A tryptophan on a helix, its broad ring available for hydrophobic packing, is the most distinctive residue of this site on a bacterial haloalkane dehalogenase. The binder was an antibody Fv, with residues numbered sequentially along each chain. All structures and effects on binding described here are predictions and may be mistaken.

Target sequence: MDVLRTPYERFTDLPGFPFDPHYVEVGGLRMHYLDEGPAGGDVVLLLHGEPSWSYLYRTMIPVLVDAGLRAVAIDLVGFGRSDKPADRADYTYQAHVDWTWGAVAALGLADITLVCQD

Starting design: VH: QVQLQESGPGLVKPSETLSLTCTVSGYSDSIVNIDGWIRQPPGKGLEWIGSILSSGFAFYNPSLKTRVTISVDTSKNQFSLKLSSVTAADTAVYYCARGSAELIGPGRIRITALDIWGQGTMVTVSS VL: QSALTQPPSASGSPGQSVTISCTGTSSDVRSFKYISWYQQHPGKAPKLMIYEVSKRPSGVPDRFSGSKSGNTASLTVSGLQAEDEADYYCSSLQAALNSVFGGGTKLTVL

In silico complex, binder last:
């Protein structure tokens, strides 16, 4: 599997996006996520759709944090700051399900409110 | 309901590889399974060895990570443990166990702890 | 990795309540969100009694309850019965599915 990684400098100076980047490895791929809010807060998992990335949630995250929730936003494989397999055949619905559950497992999240966008 | 059954050799020589299989029978409504191996030396406590998702993504106890491989064979409803370079300290009862994800409401997902266990199999490491 | 400390033993008389503690290190606020408790009778596999601090799986009686305060989780067994005599292990689910077990507590019913 050939994998592309967008250079970090392409992500500097993004408006309204002050969040620290975090990374986790899933199946040999690096996935980016945001993790904002109180450490003991109830977890809201934010999943973007195509063609977006976690930037989509930049205005929602402060609202969730102000409500005392822990906001976790994952960049899907192939998007945002996550690794990008070069072959379109690697991007199946099942692969995204597997990678997303792998990220949830890697982060130790066990009780989740899921938010998705079309 | 789901049942788990460990199988494999009960005696392993030092420096060799311990190899166990967990066979899963029955059906499950769970959307994701988290399958694990746990061991218990005689008269001692429980130690988590590692876990694997049905995707094949495995996660290991850092203290064992260099010696452990867990794999899944979905076509056979099995997952396995290999522990290399064993010593007498690896003598234990070995359990396989399963946790799962469930929907508990609209947009709410809860991952249970290990709620289904095999009966355990004793593995002795001896010359 | 966080260690979990349990007392090696606990005891109570039939009908009374007993509480078993499980204490982690001070750095583990996030890891103490997902504490489980397992009961193990001699020669048997562990049985899940409590998960996510205070939730009971189906079939576990409500006389088993869990709580936490700071870095200490507690299992309370009320209305103590002879069959409650067993070993009890706490477990913390951490990142990468790392499941840390406490050393176990032998509960004796007097």

At the start, heavy Ile31, Val32, Ala101, Ile109 and Ile111 gathered around that tryptophan, target Trp101. CDR-H3 made backbone hydrogen bonds along target Ala110 to Leu114, while the light chain met the end of the helix and the loop around target Gly40.

The light L97Q mutation in CDR-L3 raised predicted affinity. Leucine had packed on target Ala105 and bonded to it backbone to backbone. Glutamine kept the packing and a hydrogen bond to that backbone, which may suit a helix end, where exposed carbonyls can accept bonds from an amide. Elsewhere, heavy Leu53 gained packing on target Ala105 and light Lys33 bonded to the backbone of target Gly40. Heavy Ile111 lost its packing on target Trp101, and light Ala96 its bond to target Ala105, so the benefit may have been spread over several adjustments. This design became the current lead.

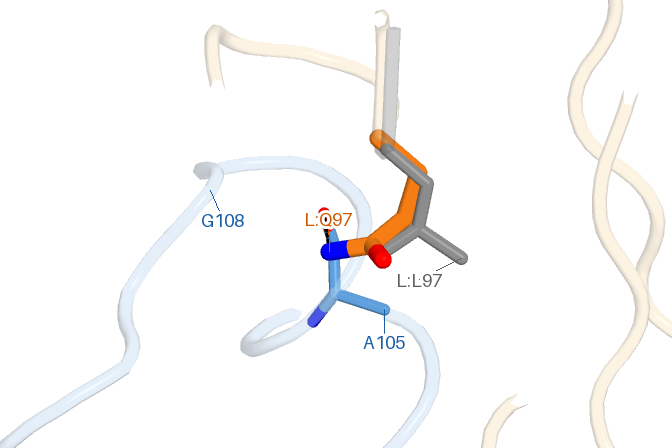
Light L97Q near target Ala105 and Gly108, with the old side chain gray, the new one orange and target residues blue. The close-ups each come from a single predicted structure, whose polar contacts are dashed; the description keeps to bonds found in a majority of the models.

With light Y34M in CDR-L1, predicted affinity was far lower than for the current lead. Tyrosine had packed on target Leu109 and Ala110 and hydrogen-bonded to the Ala110 backbone. The mutant could not be placed reliably on the target. Methionine has neither a ring nor a hydroxyl, so it probably could not replace that combination of packing and polar anchoring.

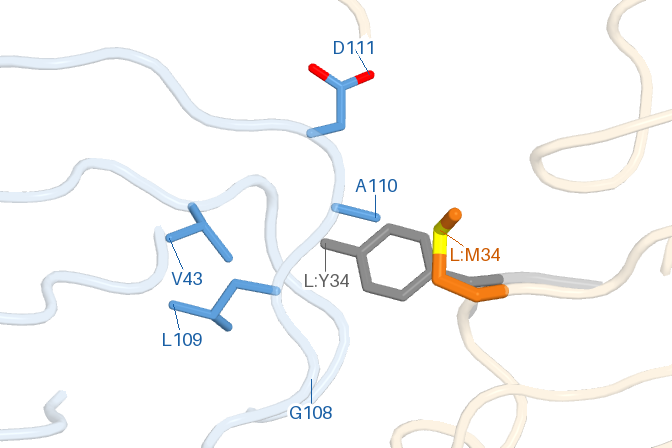
Light Y34M laid onto the earlier pose, near target Leu109, Ala110 and Asp111.

Heavy R110Q in CDR-H3 sharply lowered predicted affinity. The arginine had formed a salt bridge with target Asp111, and no dependable binding arrangement emerged with glutamine. An amide can donate hydrogen bonds but cannot balance a negative charge. That may matter especially here, because light Glu52 also lay close to the target aspartate.

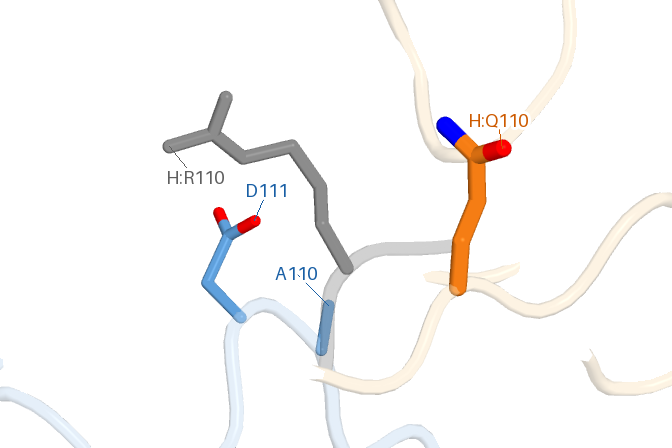
Heavy R110Q beside target Ala110 and Asp111.

Shortening a CDR-H2 side chain with heavy L53V gave much lower predicted affinity. Leucine had packed on target Ala105, whereas valine only grazed that residue and target Trp101. The bond from light Lys33 to target Gly40 also disappeared. Valine is shorter and branches nearer the backbone, so it may have fitted less well against the helix, though these modest contact changes hardly explain so large a drop.

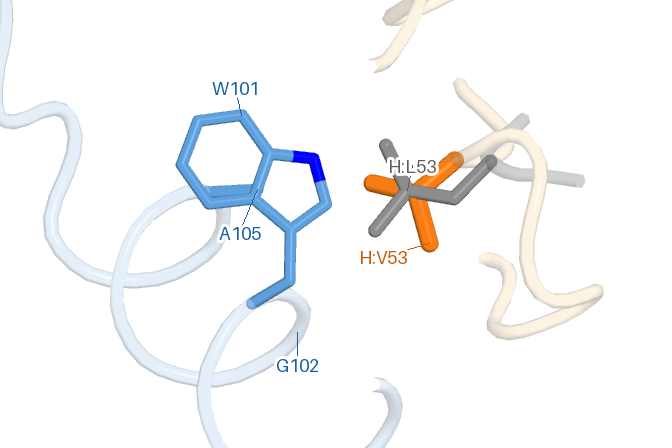
Heavy L53V facing target Trp101, Gly102 and Ala105.

Predicted affinity fell steeply with light R30Q in CDR-L1. In the current lead, this arginine packed on target Ala39 and sat near the like charge of target Arg70. Glutamine should have removed that repulsion, yet the model settled on no convincing complex. Perhaps the long side chain was useful for packing, or its charge suited the acidic residues nearby: it had paired with target Asp35 in the starting design.

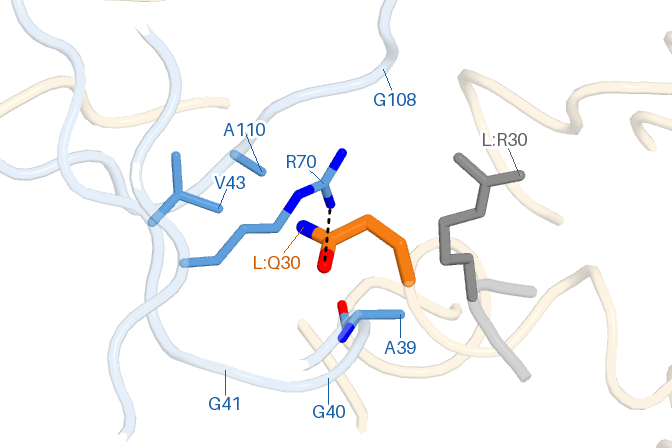
Light R30Q near target Ala39, Gly40 and Arg70.

Heavy S55Y and heavy I109P, made together, left predicted affinity far lower. Heavy Ser55 had rested against target Asp98, while heavy Ile109 had packed on target Trp101 and shared a backbone hydrogen bond with target Ile112. The double mutant's position was uncertain. Proline lacks a backbone NH and can disrupt strand pairing, and tyrosine might crowd a spot occupied by serine. Either or both could have been responsible.

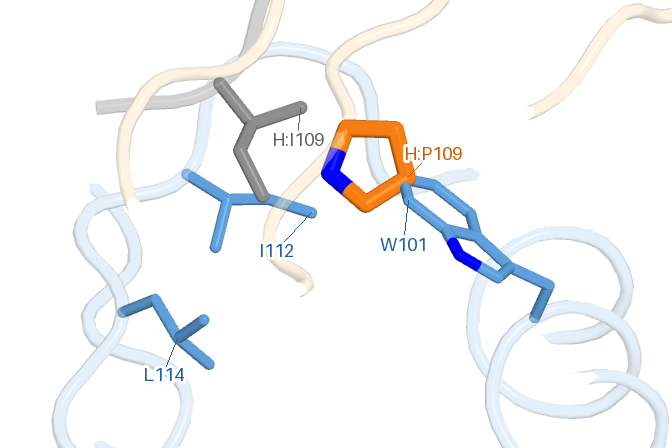
Heavy I109P laid onto the earlier pose, with target Trp101, Ile112 and Leu114.

For heavy I31E in CDR-H1, predicted affinity dropped a long way. Isoleucine had packed on target Trp101, and the glutamate version had no trustworthy placement. The likely problem was putting a carboxylate, which is costly to strip of water, where a hydrocarbon side chain had covered the ring.

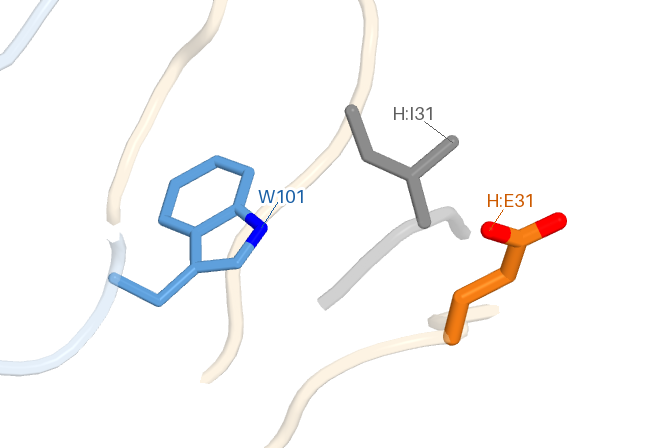
Heavy I31E next to target Trp101.

Light A95T in CDR-L3 left predicted affinity about the same. Alanine and threonine both made only glancing contact with target Ala106, Leu107 and Gly108. There seemed to be room for the larger side chain but little for it to gain, and the mutation was not carried forward.

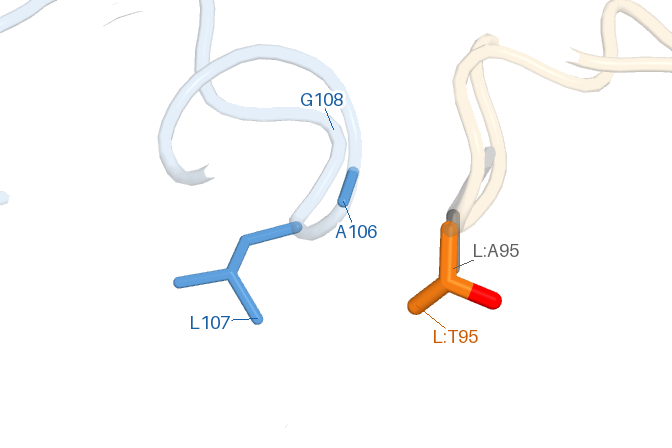
Light A95T near target Ala106, Leu107 and Gly108.

The heavy R108T design in CDR-H3 had far lower predicted affinity. Arginine had made a salt bridge with target Asp111 and had both packed on and hydrogen-bonded to target Thr113. With threonine, the complex could not be modelled with confidence. A short, neutral side chain presumably lacked the reach and charge to serve both target residues.

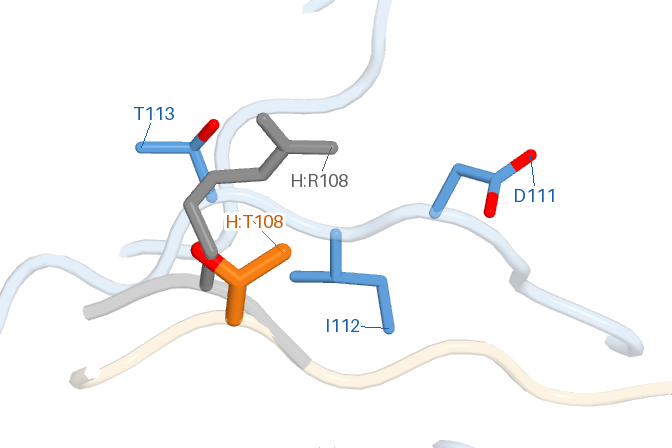
Heavy R108T alongside target Asp111, Ile112 and Thr113.

Light Y34L brought a large fall in predicted affinity. The tyrosine's packing on target Leu109 and Ala110, and its bond to the Ala110 backbone, gave way to an uncertain pose. Taken with the methionine result, this suggested that hydrophobic bulk alone was insufficient, although neither design separated the value of the ring from that of the hydroxyl.

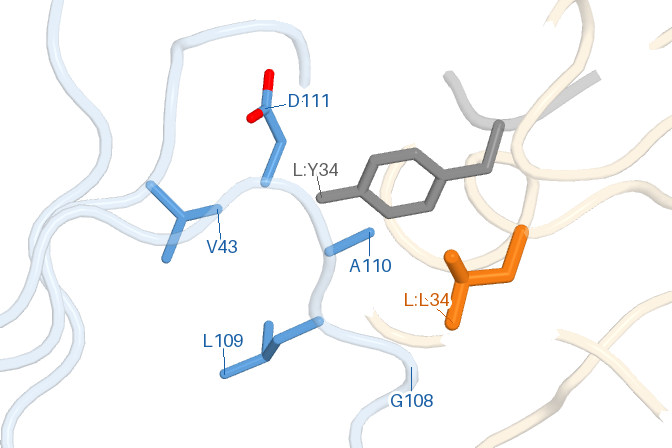
Light Y34L near target Leu109, Ala110 and Asp111.

Combining heavy L53Y with heavy R110I pushed predicted affinity far below that of the current lead. The original residues had supplied packing on target Ala105 and a salt bridge to target Asp111, respectively, and the new pair yielded no reliable complex. Isoleucine cannot form that bridge, and tyrosine may have been too large against the helix. Since replacing heavy Arg110 alone had already been costly, this said little about the tyrosine itself.

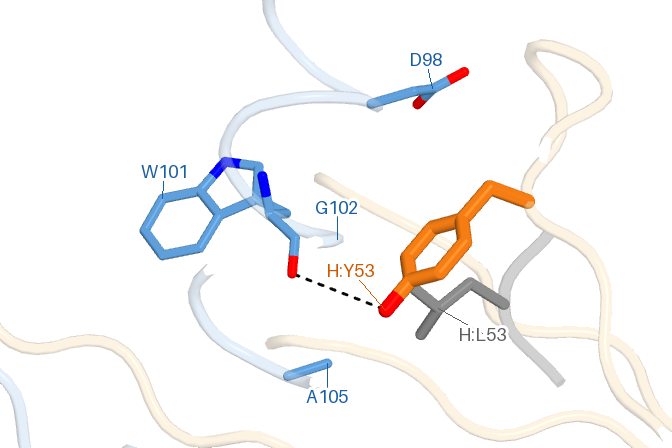
Heavy L53Y facing target Asp98, Trp101, Gly102 and Ala105.

Reversing a charge with light R30D made predicted affinity much lower. Aspartate might in principle have attracted target Arg70, but no credible pose supported such a pairing. Like glutamine, it is shorter than arginine and lacks the positive charge, so lost packing on target Ala39 or poorer overall electrostatics could account for both results. The nearby like charge had been a poor guide to what to mutate.

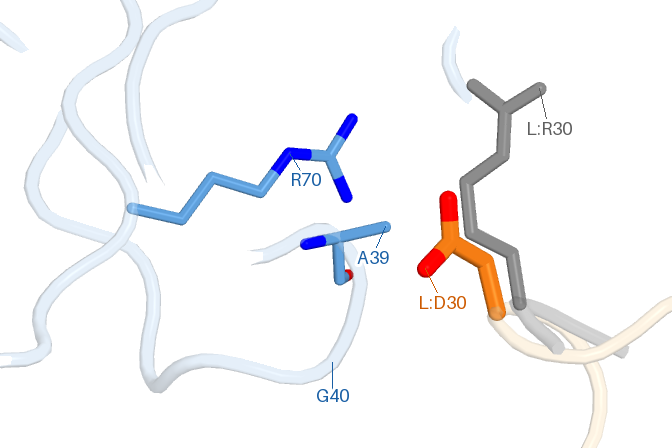
Light R30D laid onto the earlier pose, near target Ala39, Gly40 and Arg70.

Predicted affinity was also far lower with heavy R110Y. Tyrosine offered bulk and a hydroxyl in place of the salt bridge to target Asp111, and the binding geometry was left unresolved. Glutamine, tyrosine and isoleucine (the last in a double mutant) differ widely in shape but are all neutral, which pointed to positive charge as the missing feature.

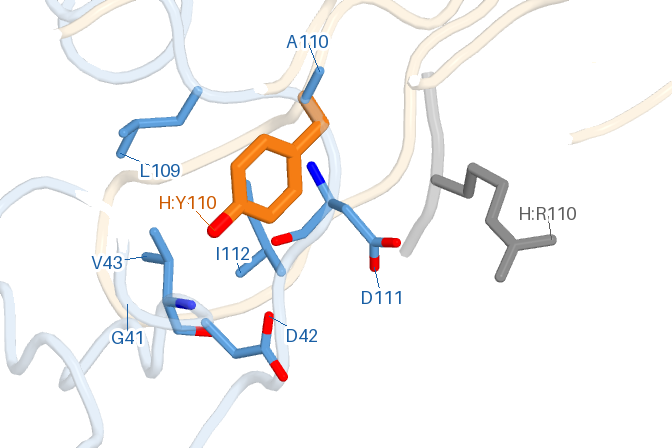
Heavy R110Y laid onto the earlier pose, near target Asp42, Ala110 and Asp111.

Pairing heavy F57I in CDR-H2 with light A95E gave higher predicted affinity. Phenylalanine had packed on target Val26, Gly27, Asp98, Trp99 and Gly102, while isoleucine merely brushed all of these except Trp99. The glutamate, like the alanine before it, hardly met target Ala106 to Gly108. Heavy Leu53 also lost its packing on target Ala105, so that contact was apparently dispensable. The contacts did not explain the improvement, and neither mutation was tried alone. Both were carried forward.

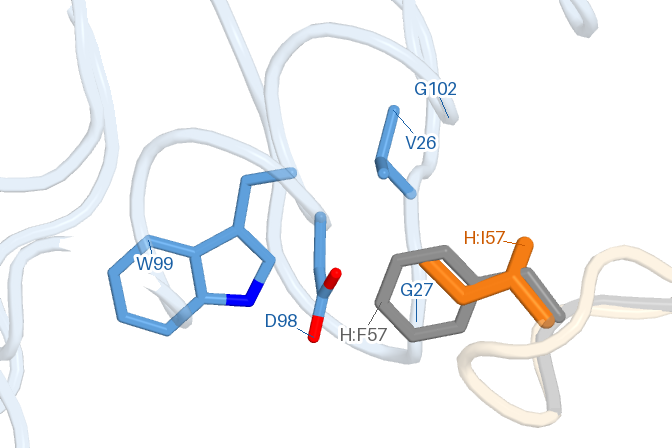
Heavy F57I near target Val26, Gly27, Asp98, Trp99 and Gly102.

The best design overall therefore carried light L97Q, light A95E and heavy F57I. Its predicted affinity was far higher than that of the starting design, and its interface was modelled with moderate confidence.

Final design: VH: QVQLQESGPGLVKPSETLSLTCTVSGYSDSIVNIDGWIRQPPGKGLEWIGSILSSGIAFYNPSLKTRVTISVDTSKNQFSLKLSSVTAADTAVYYCARGSAELIGPGRIRITALDIWGQGTMVTVSS VL: QSALTQPPSASGSPGQSVTISCTGTSSDVRSFKYISWYQQHPGKAPKLMIYEVSKRPSGVPDRFSGSKSGNTASLTVSGLQAEDEADYYCSSLQEAQNSVFGGGTKLTVL

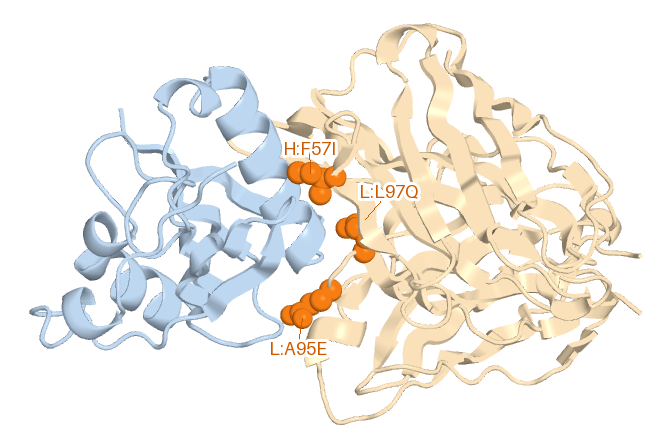
The whole final complex, with the target pale blue, the binder pale orange and side chains that differ from the start as orange spheres.

For this target, the predictions favor hydrophobic cover on target Trp101, including heavy Ile31 and Ile109, and a CDR-H3 backbone free to pair along target Ala110 to Leu114. They favor arginines at heavy 108 and 110 facing target Asp111, tyrosine at light 34 against target Leu109 and Ala110, and arginine at light 30 by target Ala39. Near target Ala105, glutamine was preferred to leucine at light 97, and leucine to valine at heavy 53. Light 95 tolerated polar side chains, and heavy 57 did not need an aromatic ring, at least alongside light Glu95. The changes they argue against are removing any of those arginines, exchanging the tyrosine for a plain hydrophobic residue, putting an acid against the tryptophan and, less certainly, placing proline in the paired stretch of CDR-H3.